# Design review: a minibinder for inosine triphosphate pyrophosphatase

The target was inosine triphosphate pyrophosphatase from Cryptococcus neoformans var. neoformans serotype D.

Target sequence: MTSFVFVTGNANKLREVKAILAAGDSGIEVTSQSVDVPELQGTTQEIAIAKCKVAAEKLGTACVTEDTALCFEALNGLPGPYIKDFLANIGHEGLNTLLNGFPTTRATALCTFAYSPGPGEEPILFEGRTEGNIVPARGSKVFGWDPIFQPLEGGGRTYAEMDGEEKNKISHRYRALEKLRAYLSEQAK

Starting binder sequence: GKLSEEEFEEEEEEIIEEKHKAVEELSAEYKASGQTPESFKKYVKKMFKILMEFLEEMEELENQR

Here is the predicted structure of the unmutated complex.
Amino acid sequence: MTSFVFVTGNANKLREVKAILAAGDSGIEVTSQSVDVPELQGTTQEIAIAKCKVAAEKLGTACVTEDTALCFEALNGLPGPYIKDFLANIGHEGLNTLLNGFPTTRATALCTFAYSPGPGEEPILFEGRTEGNIVPARGSKVFGWDPIFQPLEGGGRTYAEMDGEEKNKISHRYRALEKLRAYLSEQAK
Amino acid sequence: GKLSEEEFEEEEEEIIEEKHKAVEELSAEYKASGQTPESFKKYVKKMFKILMEFLEEMEELENQR
């Protein structure tokens, strides 16, 4: 039985991960725990590695951390890993306003899972990407940036307008988690 | 006083053009720096400042509508 601690304080992320693993009938057991990790700056990959190392040391066991980035083409990949800070400071409307005057609203949603087999081990990264556009907010019941992200594969709907099963088939988190799941399955042999 | 629709649109366009130029200049500076971890941190800080000033200017303009 393969198991790990998913390091998150975000209930929405935990629900998505559990739903994806349950739908796959993976036999992977996931528990969750919130761990204090210092605020980190850098590229998404640098943040993911450092965060996972700290979490594994504090937990003393195998763990997975998750980092989410929303990368605007017009802004050379920003907000990137700082999307939560941008959202908190300027909201959905502010994020749209940042793109006024630019010729593109293209954005990439990026999920990075970092898996550590345990303290002292080098984390392994698993990335998933979904291409889309930034649009005025629709589907207002979901917290986060889902209401402004319209994936190219979503039939004109934002993430917040898609039901969970449809979103999970094309989401950046699903794509990253599939890679992690495949890796863990191969390790179990 | 309040701005006419035409005056608002003219000022709005100027603010947007100023932001666009600042973003382009900063992007060129970052590329010229070799895109090291240190230059990336500076790039993020400067970009955030540009974007926050832009949003403040847009809010001030909207208050004059």

All structures and binding effects here were computed rather than measured, so each is a prediction.

## 1. V23W and F40H

The predicted binding outcome for V23W with F40H was a wash against the reference, meaning the best design so far, initially the starting binder. The replacements enlarged a side chain on binder helix 1 and made a ring on helix 2 more polar. Neither design could be placed reliably on the target, so contacts offered no explanation.

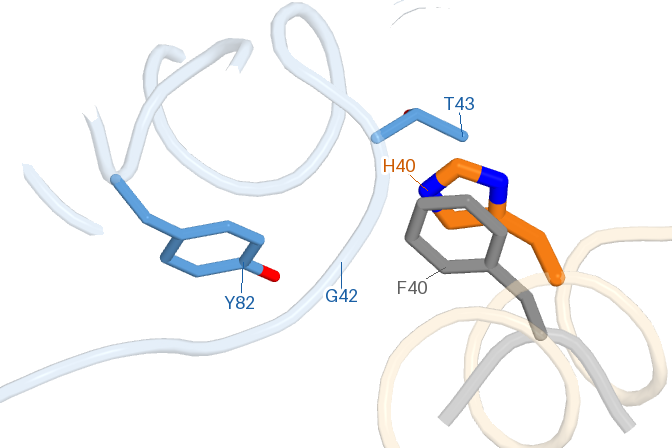
F40H is shown with target Gly42, Thr43 and Tyr82, the old side chain in gray, the new in orange and target residues in blue. Each close-up shows one of several predicted models, with close polar atoms joined by dashes; the text follows the consensus of the predictions, so the two can differ.

## 2. I16Q and L55V

The variant carrying I16Q and L55V was classed as lowering predicted affinity. Both replacements reduced hydrophobic surface, one on each binder helix, and valine suits a helix less well than leucine. Either effect might have mattered, but the binding mode remained unresolved.

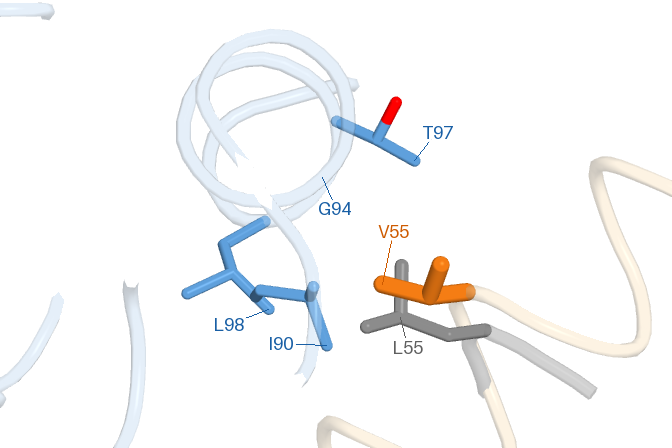
L55V is shown with target Ile90, Gly94, Thr97 and Leu98.

## 3. K19F, F40Y and K41G

Applied together, K19F, F40Y and K41G were predicted to be neutral for binding. The binder lost a positive charge from each helix and acquired a ring and a hydroxyl, yet still found no well-defined position on the target.

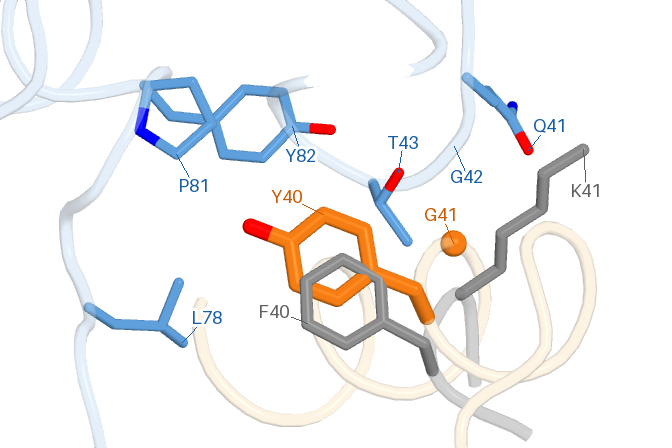
F40Y and K41G appear with target Gln41, Gly42, Thr43 and Tyr82.

## 4. H20F

Against the reference, the computed result for H20F was essentially a tie. Exchanging a polar ring on helix 1 for a hydrophobic one left the docking uncertain, and the starting binder remained the reference.

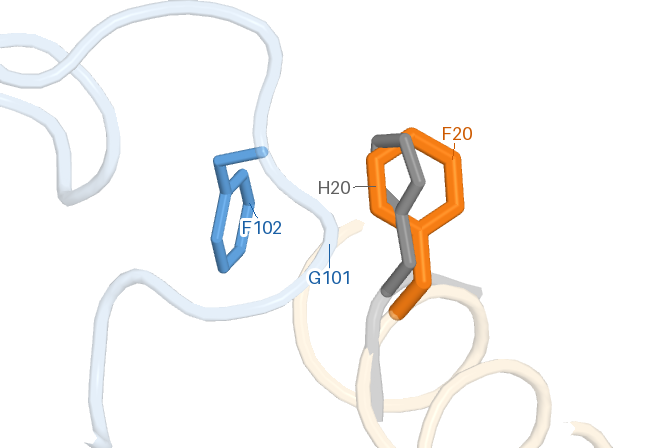
H20F appears with target Gly101 and Phe102.

## 5. H20M

Variant H20M was modelled as affinity-enhancing and became the reference. Where the histidine design had lacked a dependable placement, the binder now had one, with its Met20 resting against target loop residues Gly101 and Phe102. Since phenylalanine had not helped, hydrophobicity alone seemed insufficient; the flexible methionine may have fitted this loop better than a rigid ring.

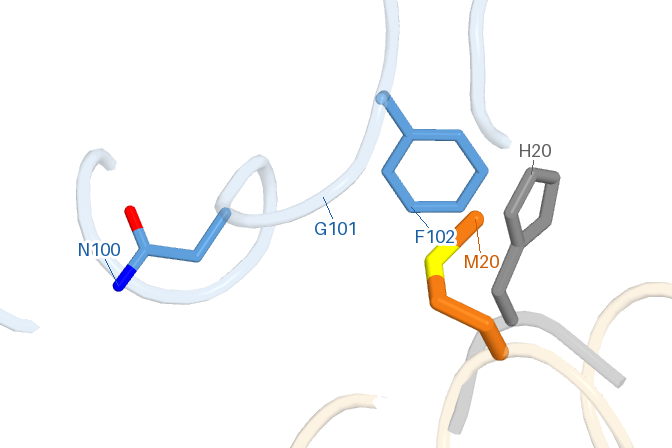
H20M is drawn with target Asn100, Gly101 and Phe102.

## 6. F54S

In this binder, F54S was predicted to be detrimental to binding. Phe54 on binder helix 2 had lain against target Thr97, and with serine the complex became uncertain. A small polar side chain probably could not cover the same patch of target helix.

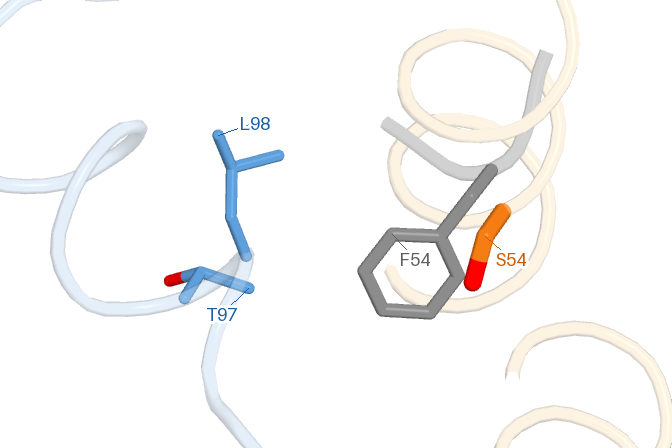
F54S is drawn with target Thr97 and Leu98.

## 7. F54L

The predicted outcome for F54L, relative to the reference, was a large loss. Leucine kept the position hydrophobic, but without the binder's ring against target Thr97, no reliable arrangement emerged. Together with the serine result, this suggested a need for aromatic size or shape, although it did not explain why leucine fared worse.

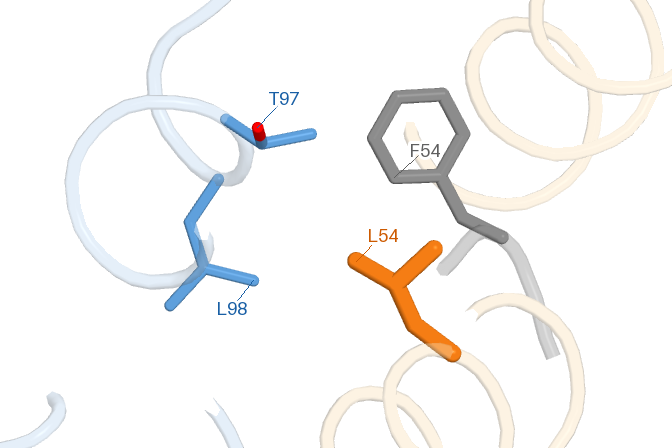
F54L is shown with target Thr97 and Leu98.

## 8. K19Y and M20H

The variant combining K19Y and M20H was modelled as affinity-preserving and was not carried forward. Binder Lys19 had hydrogen-bonded to the backbone of target Leu98 and Asn100. Tyrosine kept the first bond and added packing against target Leu98 and Phe102. Binder His20 still met target Gly101 and Phe102 and bonded to the Asn100 backbone.

Because M20H alone would have restored the starting sequence, Tyr19 apparently compensated for losing methionine, perhaps by supplying nonpolar contact with the same loop.

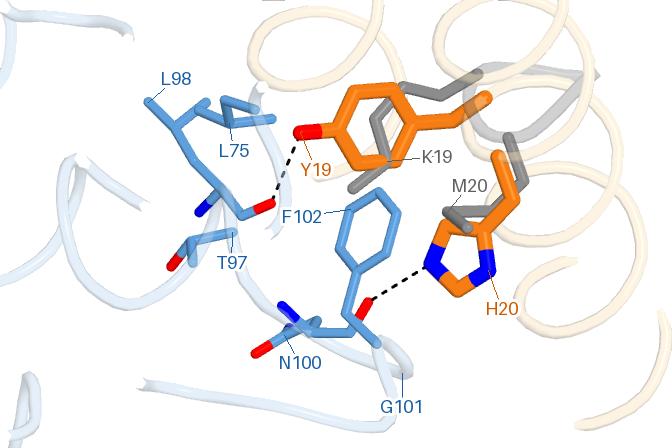
K19Y and M20H appear with target Leu98, Asn100, Gly101 and Phe102.

## 9. S27Y, K46R and F48M

Together, S27Y, K46R and F48M were predicted to leave binding about level, and the reference stood. Binder position 27 traded a hydrogen bond to target Asn76 for packing against it, while Met48 took over the phenylalanine's contact with target Phe86. Neither residue at binder position 46 engaged the target consistently. Contacts seemed to have been exchanged more than added.

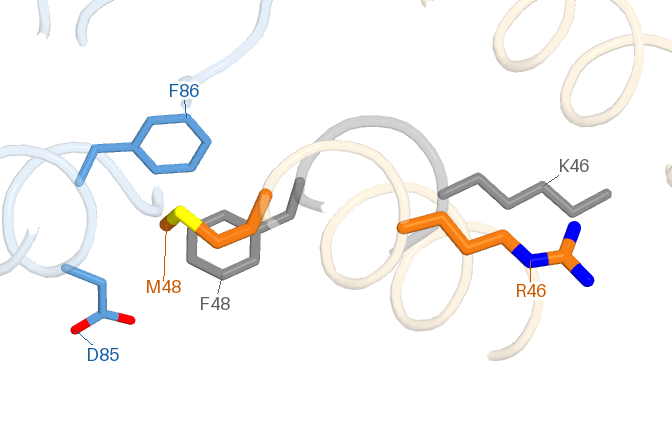
F48M and K46R appear with target Asp85 and Phe86.

## 10. M20H and F40Y

Compared with the reference, M20H with F40Y gave a loss in computed binding. Binder His20 retained contact with target Gly101 and Phe102 and added a bond to the Asn100 backbone, but binder Lys19 lost its own bond there. Binder Phe40 had touched target Gly42, Thr43 and Leu78, whereas tyrosine reached only Thr43. Removing Met20 without the support of Tyr19 was a plausible cause.

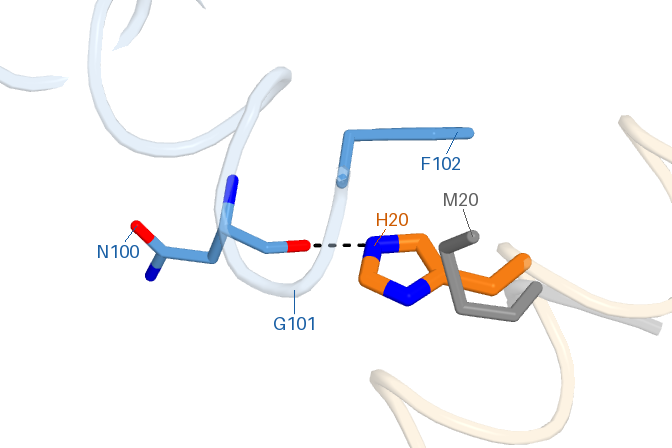
M20H is shown with target Asn100, Gly101 and Phe102.

## 11. Y30T, K31L and L51V

The variant with Y30T, K31L and L51V was classed as sharply lowering predicted affinity. In the reference, binder Tyr30 had leaned on target Asn76, which binder Lys31 only grazed, and binder Leu51 had contacted target Leu75 and Leu98. The variant had no trustworthy docking. Shortening two packing side chains could have been responsible, but no replacement was isolated.

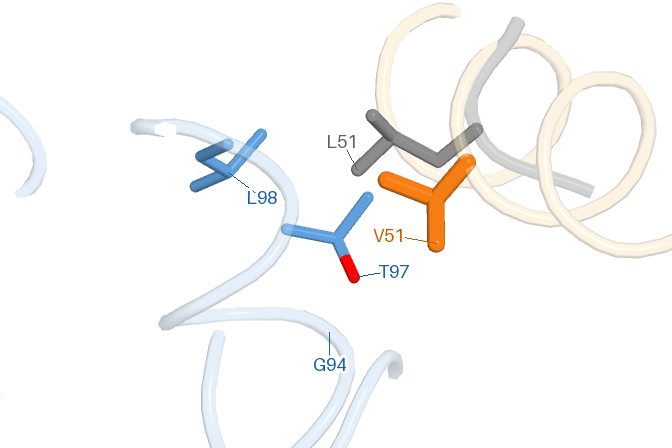
L51V is shown with target Gly94, Thr97 and Leu98, the old binder overlaid on the new pose.

## 12. K45T and F54L

Applied to the reference, K45T and F54L were predicted to be strongly detrimental to binding. Binder Lys45 had made no lasting target contact, whereas Phe54 had covered target Thr97, and the placement again became uncertain. F54L had already caused a large loss alone, making it the likelier cause.

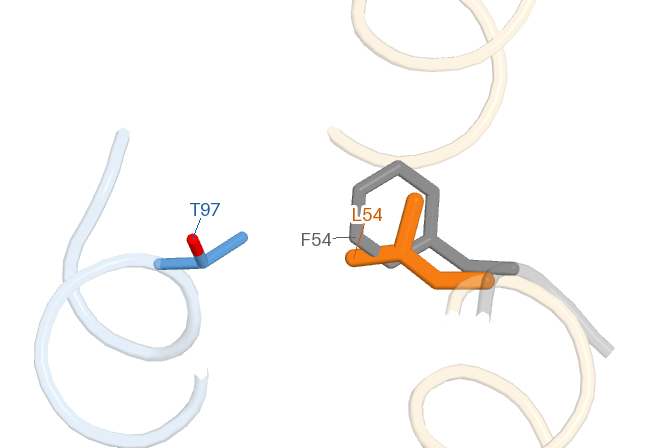
F54L is shown with target Thr97, the old binder superimposed on the new pose.

## 13. M20H, Y43F and V44I

The modelled binding outcome for M20H, Y43F and V44I was a large loss. Binder Tyr43 had hydrogen-bonded to target Asn76 and the Leu75 backbone, which a phenylalanine side chain cannot do. Binder Val44 had sat against target Leu78 and Tyr82, where isoleucine may have been too bulky. With Met20 also gone and no dependable complex to inspect, the causes could not be separated.

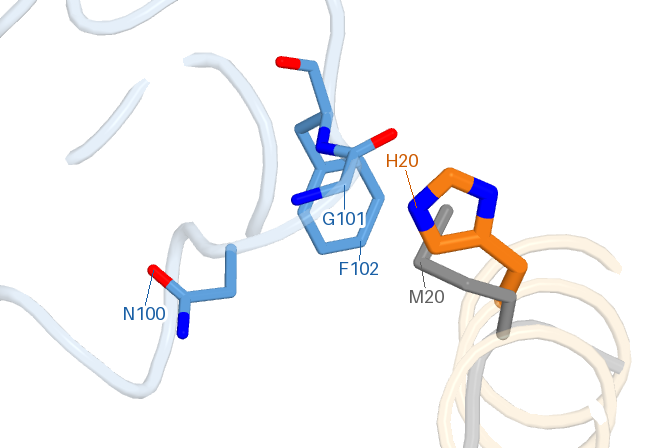
M20H is drawn with target Asn100, Gly101 and Phe102.

## 14. M20Y, M47K and M52F

The variant bearing M20Y, M47K and M52F was computed to be strongly affinity-lowering. Binder Met20 had contacted target Gly101 and Phe102, while the methionines at 47 and 52 had met target Leu78 and Ile90, respectively. No clear binding mode survived. Putting a charge beside leucine was probably costly, and the two rigid rings may also have fitted poorly.

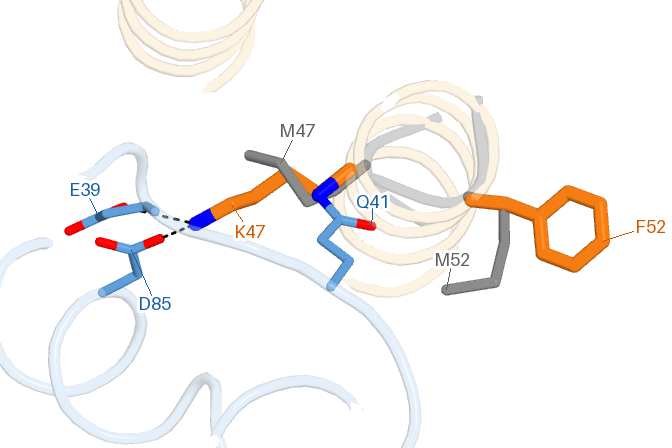
M47K and M52F appear with target Glu39, Gln41 and Asp85, the old binder overlaid on the new pose.

## 15. V44A and F48L

In combination, V44A and F48L were predicted to benefit binding, and both joined Met20 in the reference. On binder helix 2, position 44 shifted from target Leu78 and Tyr82 to Tyr82 and Phe86. Binder Leu48 kept the phenylalanine's contact with target Phe86 and also reached Asn89 and Ile90. Smaller side chains one turn apart may have let the helix settle more snugly, though neither was tested alone.

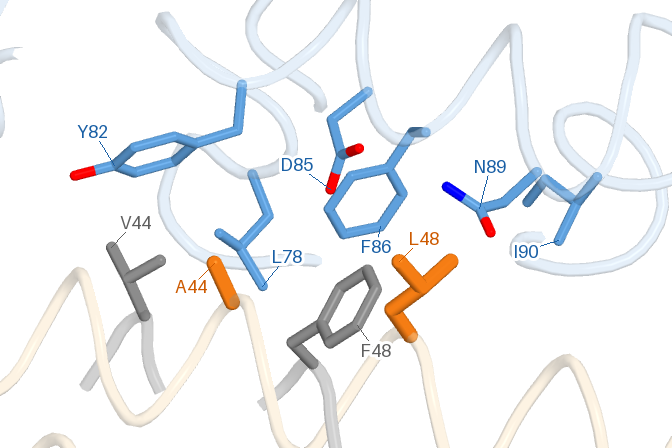
F48L and V44A are shown with target Leu78, Tyr82, Phe86, Asn89 and Ile90.

## 16. S27Y and F40Y

Against the updated reference, S27Y with F40Y gave a large predicted gain, and both were kept. Binder Ser27 had by then only brushed target Asn76, whereas tyrosine packed against it. At binder position 40, tyrosine retained target Leu78 and Tyr82, gave up Gly77, and added Gly42, Thr43 and Pro81. A ring with a polar tip plausibly suited this mix of loop backbone and nonpolar side chains.

Both replacements had appeared in earlier variants that brought no gain, so the benefit may have depended on their pairing or on Ala44 and Leu48 in the binder.

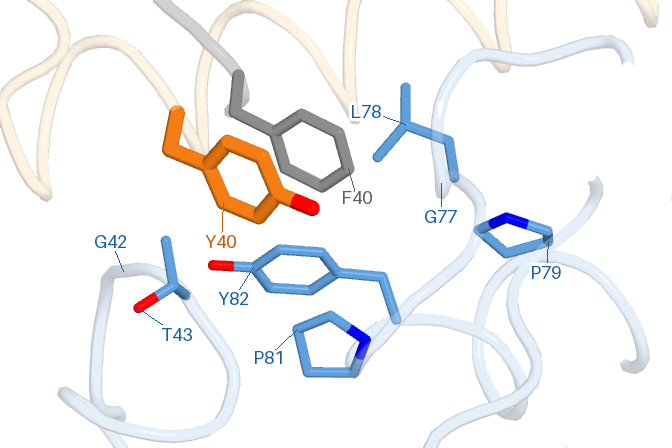
F40Y is shown with target Gly42, Thr43, Leu78, Pro81 and Tyr82.

## 17. I15L and A44V

The variant with I15L and A44V was modelled as greatly lowering affinity. Binder position 15 had no persistent target contact in either form, and Val44 touched target Tyr82 as alanine had. Elsewhere some contacts formed, but binder Pro37 lost target Gln41 and Glu46, and binder Tyr40 lost target Thr43. The branched valine may have displaced that end of helix 2, although an effect of I15L could not be excluded.

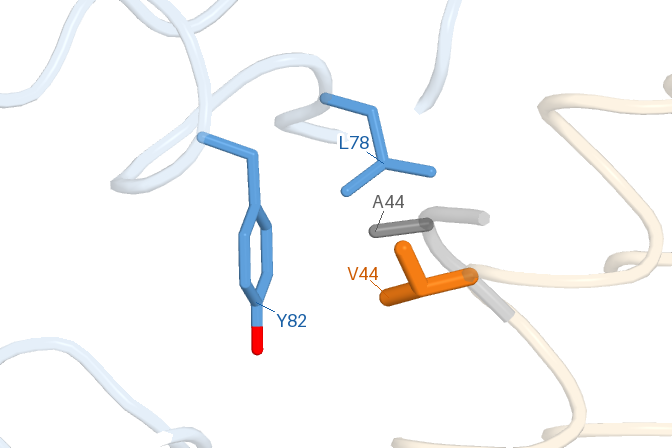
A44V appears with target Leu78 and Tyr82.

## 18. I16N, K41G and L48M

Applied together, I16N, K41G and L48M were predicted to be neutral for binding and were not adopted. Binder Asn16 met target Asn100 as isoleucine had. Binder Gly41 gave up the lysine's salt bridge to target Glu39 and most of its contact with Gln41 and Tyr82. Binder Met48 kept target Phe86 and Asn89 and added Asp85. The salt bridge was apparently either dispensable or compensated for.

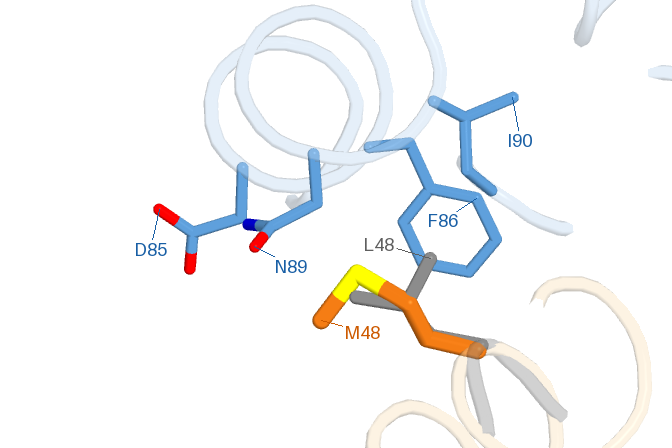
L48M appears with target Asp85, Phe86, Asn89 and Ile90.

## 19. I16N, K41G and F54Y

The predicted binding outcome for I16N, K41G and F54Y was a gain, and all three entered the reference. Binder Asn16 again kept contact with target Asn100, and the salt bridge from binder position 41 again disappeared. Binder Tyr54 covered target Thr97 and Leu98 as phenylalanine had, preserving the ring that serine and leucine lacked.

Comparison with variant 18 pointed toward F54Y, but the two also differed at position 48, and the contacts showed no specific role for the hydroxyl.

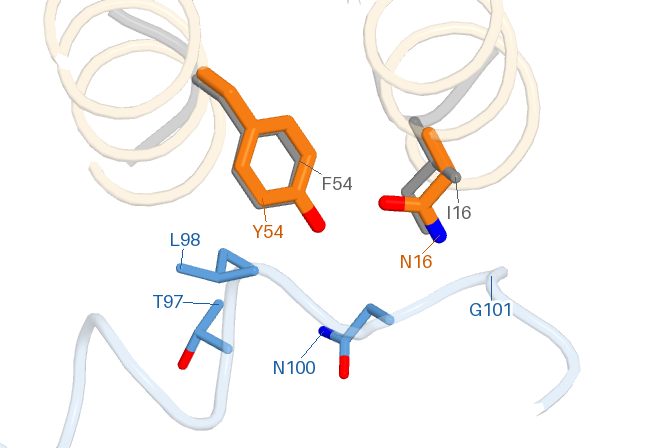
F54Y and I16N are drawn with target Thr97, Leu98, Asn100 and Gly101.

## The resulting design

Variant 19 was the best overall, with a confidently modelled interface and far better predicted binding than the start. It carried I16N, H20M, S27Y, F40Y, K41G, V44A, F48L and F54Y.

Final binder sequence: GKLSEEEFEEEEEEINEEKMKAVEELYAEYKASGQTPESYGKYAKKMLKILMEYLEEMEELENQR

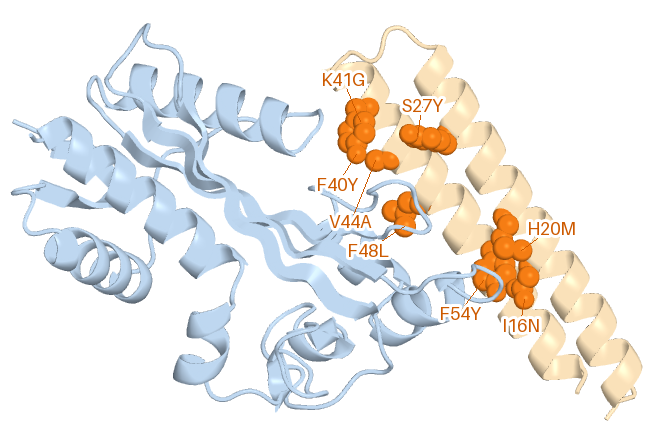
The whole final complex is shown with the target pale blue, the binder pale orange and side chains differing from the start as orange spheres.

## What this target wants from a binder

On binder helix 1, the predictions favored flexible, nonpolar Met20 against target Gly101 and Phe102, beside a hydrogen-bond donor at position 19 for the target backbone around Leu98 and Asn100. Tyr19 with His20 was a comparable alternative when tried. Binder Val23 covered target Leu75 and Phe102, and a tyrosine at 27 reached target Asn76.

On helix 2, they favored aromatic rings toward both ends: binder Tyr40 across target Gly42, Thr43, Leu78 and Tyr82, and binder Tyr54 over target Thr97 and Leu98. Between them, they favored a small alanine at 44 facing target Tyr82 and a leucine at 48 facing target Phe86. Binder Tyr43, Met47, Leu51 and Leu55 extended this largely hydrophobic face, while Pro37 made a backbone hydrogen bond with target Gly42.

The clearest thing to avoid was removing the ring at binder position 54. The predictions also disfavored variants with added bulk at 44, a charge at 47, a shorter side chain at 51 or no hydroxyl at 43, though each of those warnings rested on combined replacements.